# Editing a minibinder against thymidine kinase

The target was thymidine kinase from Planctomycetota.

Target sequence: MSGGAATPLSTGQNGRIEVIQGCMFSGKTEELIARLRDARAAGRRVVACKHSIDDRYDPDHLITHTRERFDAIRAASAEAIERGAADAEVLGIDEGHFFGLPLVAVARRLAAGGRRVIVVGLEHDAWGRPFDPMPQLAELALHVVSKRCPCTVCGAAAMFTQRMVPVTDRCMVGGVGDYEPRCRAHFEPLPPPP

Starting binder sequence: QLLRIVVRLLRVDLRYYFGADSAAYRPLAAGEYRRYPDGPDAALRIRYGRKRRRGRDYVYADVFFNGRLIATVRWRESALPEFLAQ

All structures and binding effects described here were computed rather than measured, so each is a prediction.

## Mutant 1: Arg74Ile

Binder Arg74, on strand 3, paired its backbone with target Val144 and also hydrogen-bonded to the backbone of target Ala138. Taken alone, the Arg74Ile mutant was predicted to bind about as tightly as the starting design.

Isoleucine kept the pairing with Val144, which needs only main-chain atoms, but lost the bond to Ala138. That bond may have been worth little, or isoleucine's preference for strands may have offset its loss. The starting sequence remained the working design.

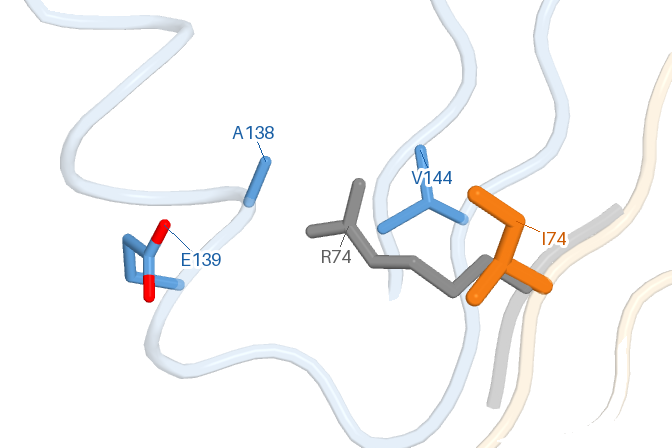
Arg74Ile beside target Ala138, Glu139 and Val144, with the old side chain gray, the new one orange and target residues blue. Only one of the repeated predictions is pictured each time, with dashes for its possible hydrogen bonds; the text follows the consensus of the predictions, so the two can differ.

## Mutant 2: Arg54His

Binder Arg54 sat in a loop and only grazed target Glu139. With Arg54His made, the binder was expected to bind about equally well.

Histidine made the same marginal contact. Arginine can pair with glutamate, but this one was apparently too loosely engaged for its charge to be missed. The edit was not kept.

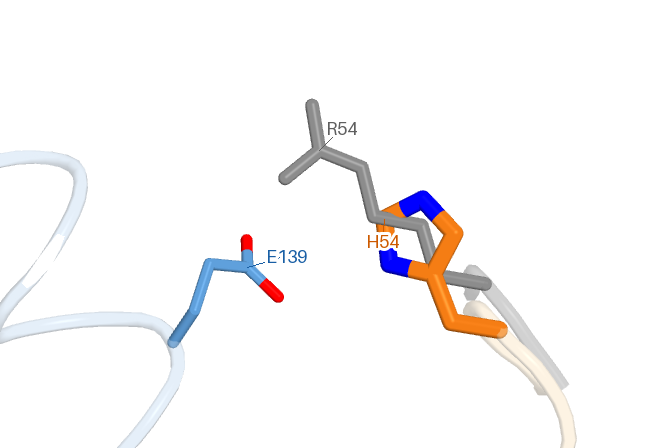
Arg54His near target Glu139.

## Mutant 3: Arg54Met

The same loop arginine, at the fringe of target Glu139, became methionine. Per the model, Arg54Met probably did not alter affinity.

Methionine, long and flexible but uncharged, also just brushed Glu139, again suggesting that the position did not need a positive charge. The working design kept Arg54.

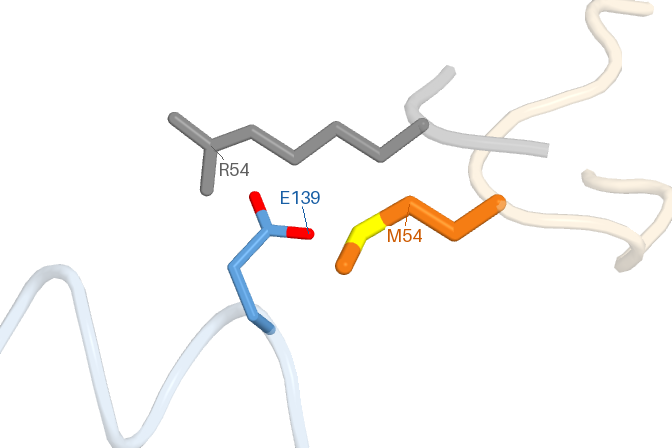
Arg54Met near target Glu139.

## Mutant 4: Arg11Met and Arg76Lys

Binder Arg11, on helix 1, formed a salt bridge with target Asp38. Binder Arg76, on strand 3, hydrogen-bonded to the backbones of target Glu139 and Leu140 and paired its own backbone with target Leu142. Taken together, the edits gave a mutant predicted to bind about as tightly as the working design.

Met11 lost the salt bridge and made only glancing contact with target Glu31. Lys76, with fewer hydrogen-bond donors than arginine, held on to Leu140 and Leu142 but released Glu139. The lost contacts seemed dispensable, perhaps because water competes well for such polar groups. Neither edit was kept.

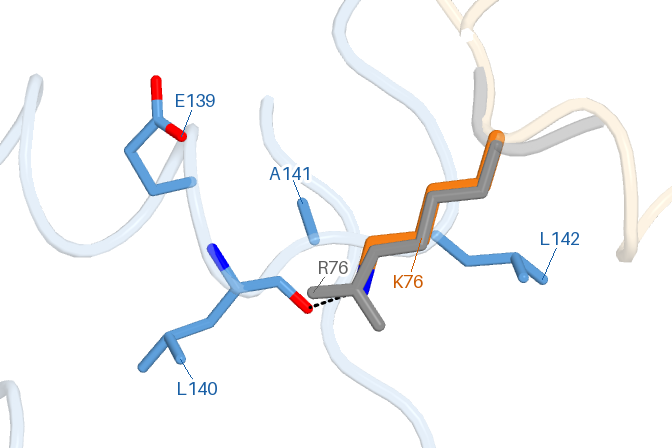
Arg76Lys beside target Glu139, Leu140, Ala141 and Leu142.

## Mutant 5: Trp75His

Binder Trp75, on strand 3, rested against target His143. With Trp75His made, the binder was expected to bind the target better.

His75 lay against both Leu142 and His143 of the target, and farther along the strand, binder Arg68 gained a hydrogen bond to the backbone of target Arg148. In this setting, the smaller ring may have let the paired strands settle together. This mutant became the working design.

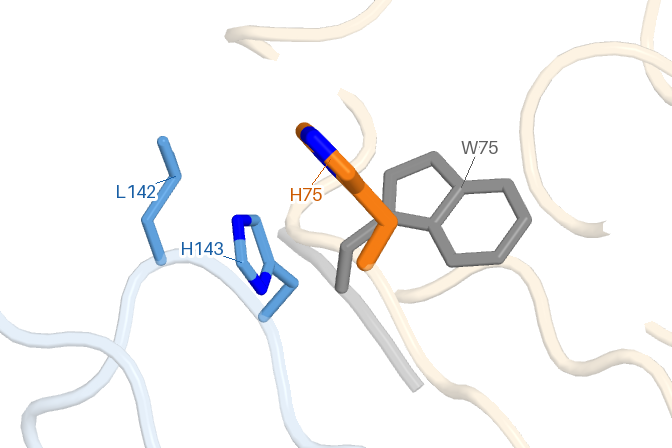
Trp75His beside target Leu142 and His143.

## Mutant 6: Val12Ile

Binder Val12, on helix 1, nestled against target Glu30 and Glu31, and its backbone hydrogen-bonded to Glu31. Taken alone, the Val12Ile mutant was predicted to bind less tightly than the working design.

Ile12 exchanged those contacts for one with target Ala34, while binder Arg54 came to rest on target Glu139. One extra carbon may have been enough to disturb the fit against the target helix. Valine stayed.

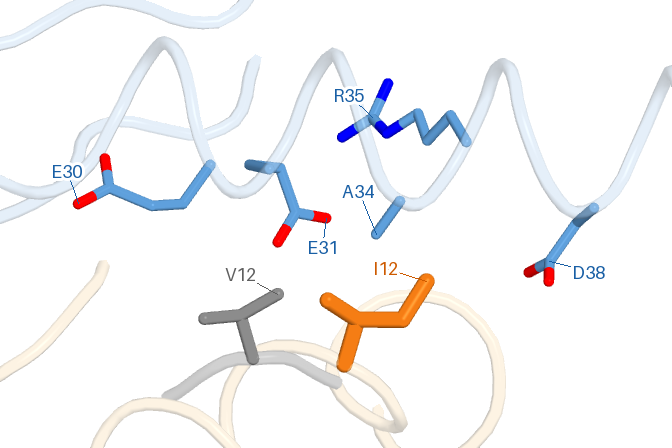
Val12Ile with target Glu30, Glu31, Ala34, Arg35 and Asp38.

## Mutant 7: His75Asp

Binder His75, which lay against target Leu142 and His143, became aspartate. Per the model, His75Asp probably lowered affinity.

Asp75 retained only the His143 contact, and the binder shifted. Its Leu9 left target His143 as its Ile5 moved in, and its Val12 lost the hydrogen bond to target Glu31. Binder Asp13 moved away from the like charge of Glu31, but binder Arg8 now pressed against target Arg35. A short, charged side chain probably covered this patch less well than a ring. The edit was dropped.

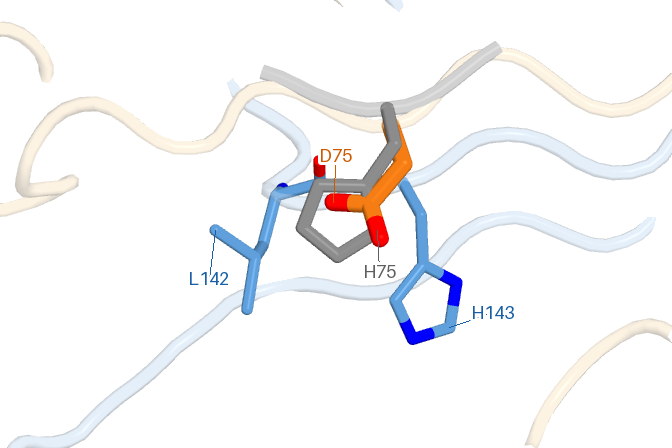
His75Asp beside target Leu142 and His143.

## Mutant 8: Thr72Tyr and Ala79Met

Binder Thr72, on strand 3, paired its backbone with target Ser146, while binder Ala79, on helix 3, lightly touched target Leu142. With both edits made, the binder was expected to bind worse.

Tyr72 preserved the pairing, Met79 leaned on Leu142, and binder Arg56 gained a salt bridge with target Glu139. However, binder Arg68 lost its bond to the backbone of target Arg148. The added bulk may have unsettled the strand, though neither edit could be singled out. Both were discarded.

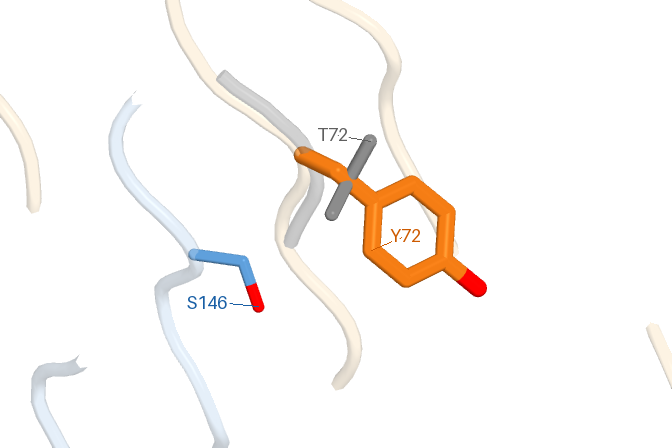
Thr72Tyr beside target Ser146.

## Mutant 9: Leu9Lys and Glu82Leu

Binder Leu9, on helix 1, sat against target His143, and binder Glu82, on helix 3, skimmed target Asn14. Per the model, the two edits together probably lowered affinity.

Lys9 stayed against His143 and added a hydrogen bond to it, while Leu82 just reached target Gln13. Binder Arg54 settled on target Glu139, but binder Val12 lost its hold on target Glu30 and Glu31. Placing a charge where leucine had been may have disturbed helix 1, although the effects of the two edits could not be separated. Neither was kept.

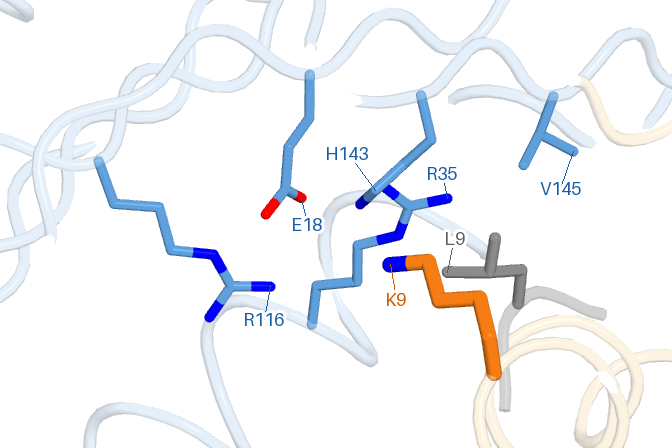
Leu9Lys with target Glu18, Arg35, Arg116, His143 and Val145.

## Mutant 10: Arg54Lys

Binder Arg54, still in faint contact with target Glu139, became lysine. Taken alone, the Arg54Lys mutant was predicted to bind about as tightly as the working design.

Lysine kept the positive charge and sat more fully against Glu139, but closer contact from this loop apparently added little. The working design was unchanged.

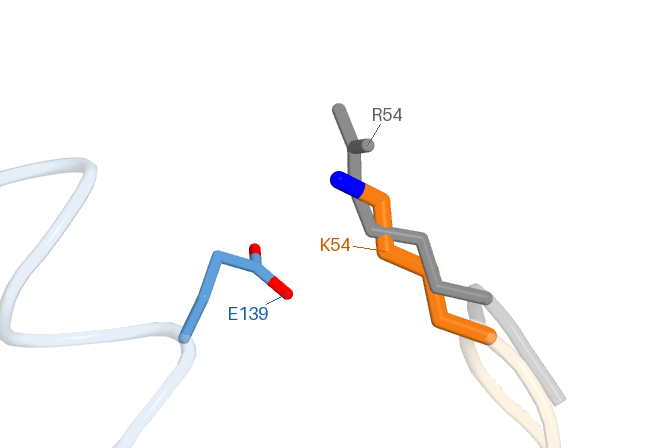
Arg54Lys near target Glu139.

## Mutant 11: His75Trp and Glu82Ala

Binder His75 contacted target Leu142 and His143, and binder Glu82 lay just within reach of target Asn14. With His75Trp and Glu82Ala made, the binder was expected to bind better.

Trp75 both rested on His143 and hydrogen-bonded to it, while Ala82 grazed target Asn14 and Arg16. The binder shifted: its Asp13 gained a salt bridge with target Arg35 and a hydrogen bond to target His143, and its Arg15 replaced its Arg11 as the partner of target Asp38. Binder Leu9 and Val12 came away from target His143 and Glu30, respectively.

Because tryptophan was restored, this mutant differed from the start only by Glu82Ala. That pointed indirectly to the alanine, though its faint contacts did not explain the gain, and which ring suits position 75 may depend on how the binder sits. Both edits passed into the working design.

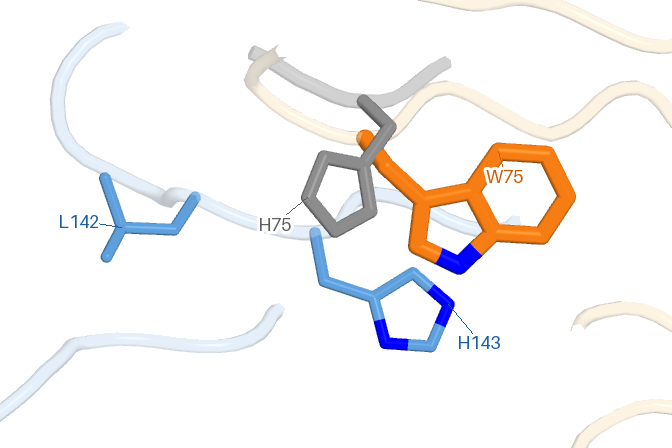
His75Trp beside target Leu142 and His143.

## Mutant 12: Val73Ile and Arg74Pro

On strand 3, binder Val73 lay against target Val145. Binder Arg74 touched target Val144, paired backbones with it and hydrogen-bonded to the backbone of target Ala138. Per the model, these edits probably lowered affinity by a large margin.

The mutant could not be placed reliably on the target, so its contacts were unknown. Proline was the likelier cause, since it lacks a backbone amide hydrogen and fits poorly into paired strands, whereas isoleucine had been tolerated at position 74. A contribution from Val73Ile could not be excluded. Both edits were dropped.

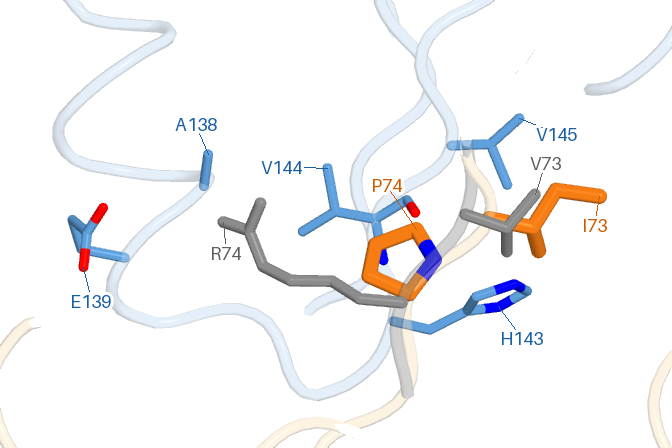
Val73Ile and Arg74Pro laid onto the earlier design's pose, with target Ala138, Glu139, His143, Val144 and Val145.

## Mutant 13: Leu3Glu

Binder Leu3, early in helix 1, had no lasting contact with the target. Taken alone, the Leu3Glu mutant was predicted to bind about as tightly as the working design.

Glutamate had no lasting contact either. Swapping a hydrophobic side chain for a charged one probably mattered little outside the interface. Leucine stayed.

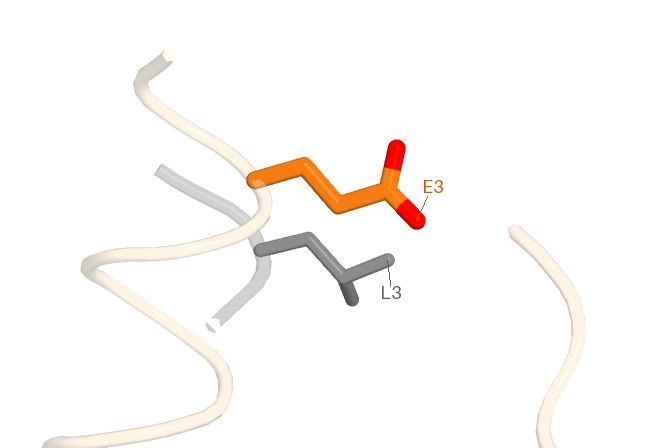
Leu3Glu, with no target residue close enough to be drawn.

## Mutant 14: Phe83Leu

Binder Phe83, on helix 3, lay across target Arg16, Glu18, Leu142 and His143. With Phe83Leu made, the binder was expected to bind about equally well.

Leucine, still hydrophobic but smaller, only brushed Arg16 and Leu142. The contacts did not explain why so much packing could be lost at no clear cost. The working design kept Phe83.

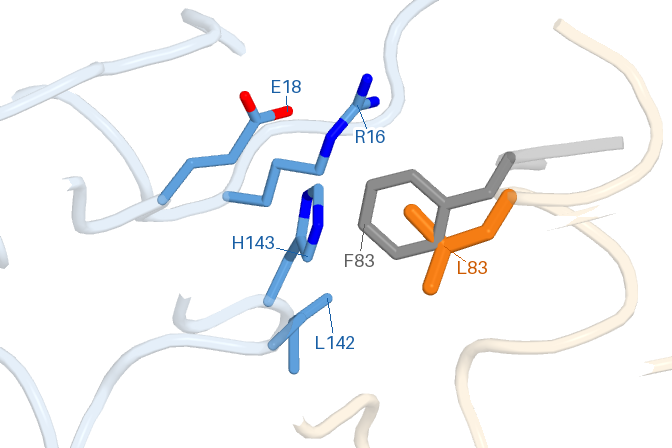
Phe83Leu with target Arg16, Glu18, Leu142 and His143.

## Mutant 15: Ile70Gln and Gln86Glu

Binder Ile70, on strand 3, paired its backbone with target Arg148, and the binder's terminal Gln86 hydrogen-bonded to target Arg16. Per the model, the two edits probably left affinity about the same.

Gln70 maintained the pairing, and Glu86 formed a salt bridge with Arg16. Elsewhere, binder Leu69 gained contact with target Ala157, while binder Asp13 lost its salt bridge with target Arg35. Gains and losses may have cancelled. Neither edit was kept.

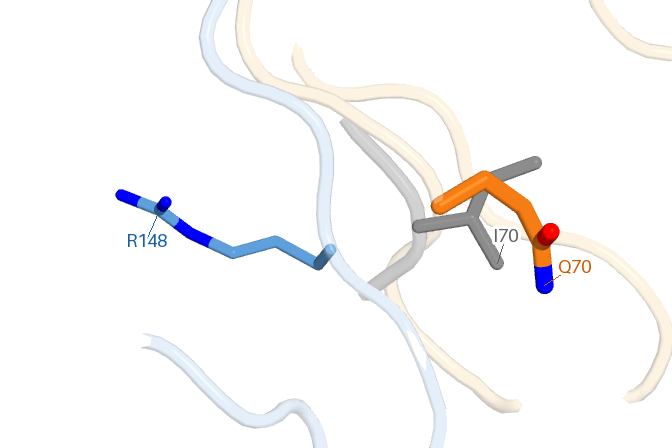
Ile70Gln beside target Arg148.

## Mutant 16: Pro27Ala

Binder Pro27, in helix 2, made no consistent contact with the target. Taken alone, the Pro27Ala mutant was predicted to bind more tightly than the working design.

Ala27 also stayed clear of the target, but binder Tyr16 now lay against target Glu31, Ala34 and Arg35, while binder Gln86 lost its bond to target Arg16. Alanine generally suits helices better than proline does, so the edit may have acted through the binder's fold, helping to present Tyr16. This mutant became the working design.

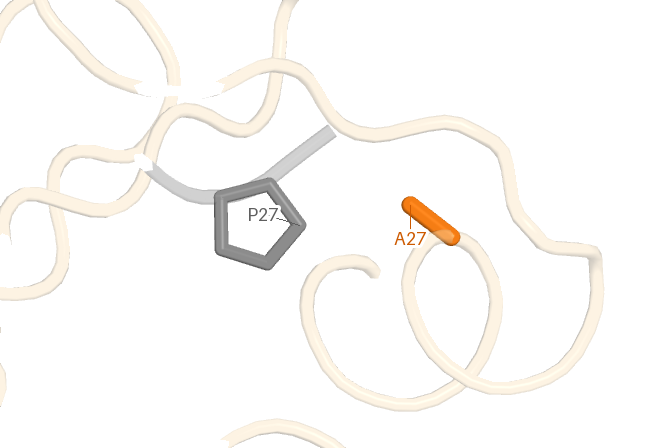
Pro27Ala, with the old binder laid onto the new pose and no target residue close enough to be drawn.

## Mutant 17: Arg54Met

Binder Arg54 now rested on target Glu139 and formed a salt bridge with it. With Arg54Met made in this setting, the binder was expected to bind about equally well.

Methionine gave up the bridge and scarcely reached Glu139. Neighboring binder Arg53 also paired with that glutamate in the working design, which may have made a second bridge redundant. The edit was not kept.

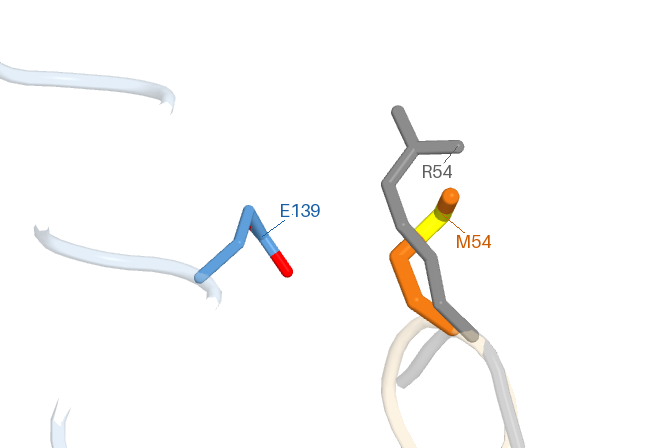
Arg54Met beside target Glu139.

## The resulting design

The best design overall was mutant 16, which was predicted to bind far better than the start. It differed from the start by Pro27Ala and Glu82Ala, position 75 having returned to tryptophan.

Final binder sequence: QLLRIVVRLLRVDLRYYFGADSAAYRALAAGEYRRYPDGPDAALRIRYGRKRRRGRDYVYADVFFNGRLIATVRWRESALPAFLAQ

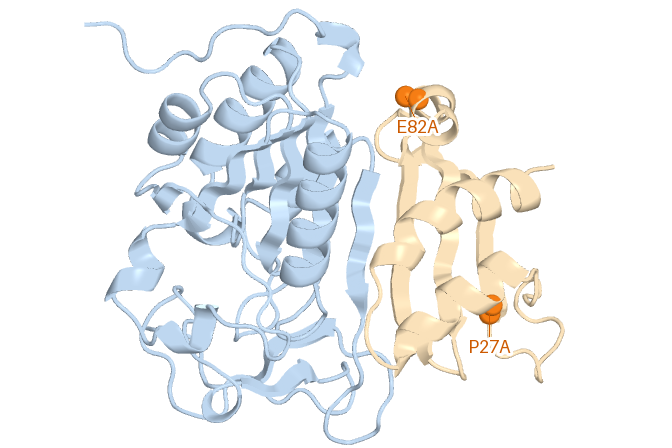
The whole final complex, with the target pale blue, the binder pale orange and the side chains that differ from the start as orange spheres.

## What this target wants from a binder

Above all, the predictions favored an intact binder strand running alongside the target's. In the confidently modelled final complex, binder Ile70, Thr72, Arg74 and Arg76 paired backbones with target Arg148, Ser146, Val144 and Leu142, respectively. These side chains had some freedom, since mutants carrying Gln70, Ile74 or Lys76 held level. Between them, hydrophobic Val73 met target Val145, and position 75 fared best with an aromatic ring against target His143. Binder Arg68 and Leu69 extended the interface around target Arg148, while binder Ala79 and Phe83 covered target Leu142, with leucine also accepted at position 83.

Against the target helix, the favored arrangement laid the aromatic binder Tyr16 over target Glu31, Ala34 and Arg35, set binder Phe18 on target Glu30, and paired the positive binder Arg15 with target Asp38. Binder Asp13 and Arg53 added polar contacts with target His143 and Glu139. None of these five binder positions was edited, so their needs were inferred from structure alone. Position 54 accepted every replacement tried, and alanine was favored at positions 27 and 82 despite little or no target contact.

The predictions argued against aspartate at position 75 and isoleucine at position 12. With less certainty, because the edits came in pairs, they also argued against proline in the pairing strand, added bulk at positions 72 and 79 together, and lysine at position 9 combined with leucine at position 82.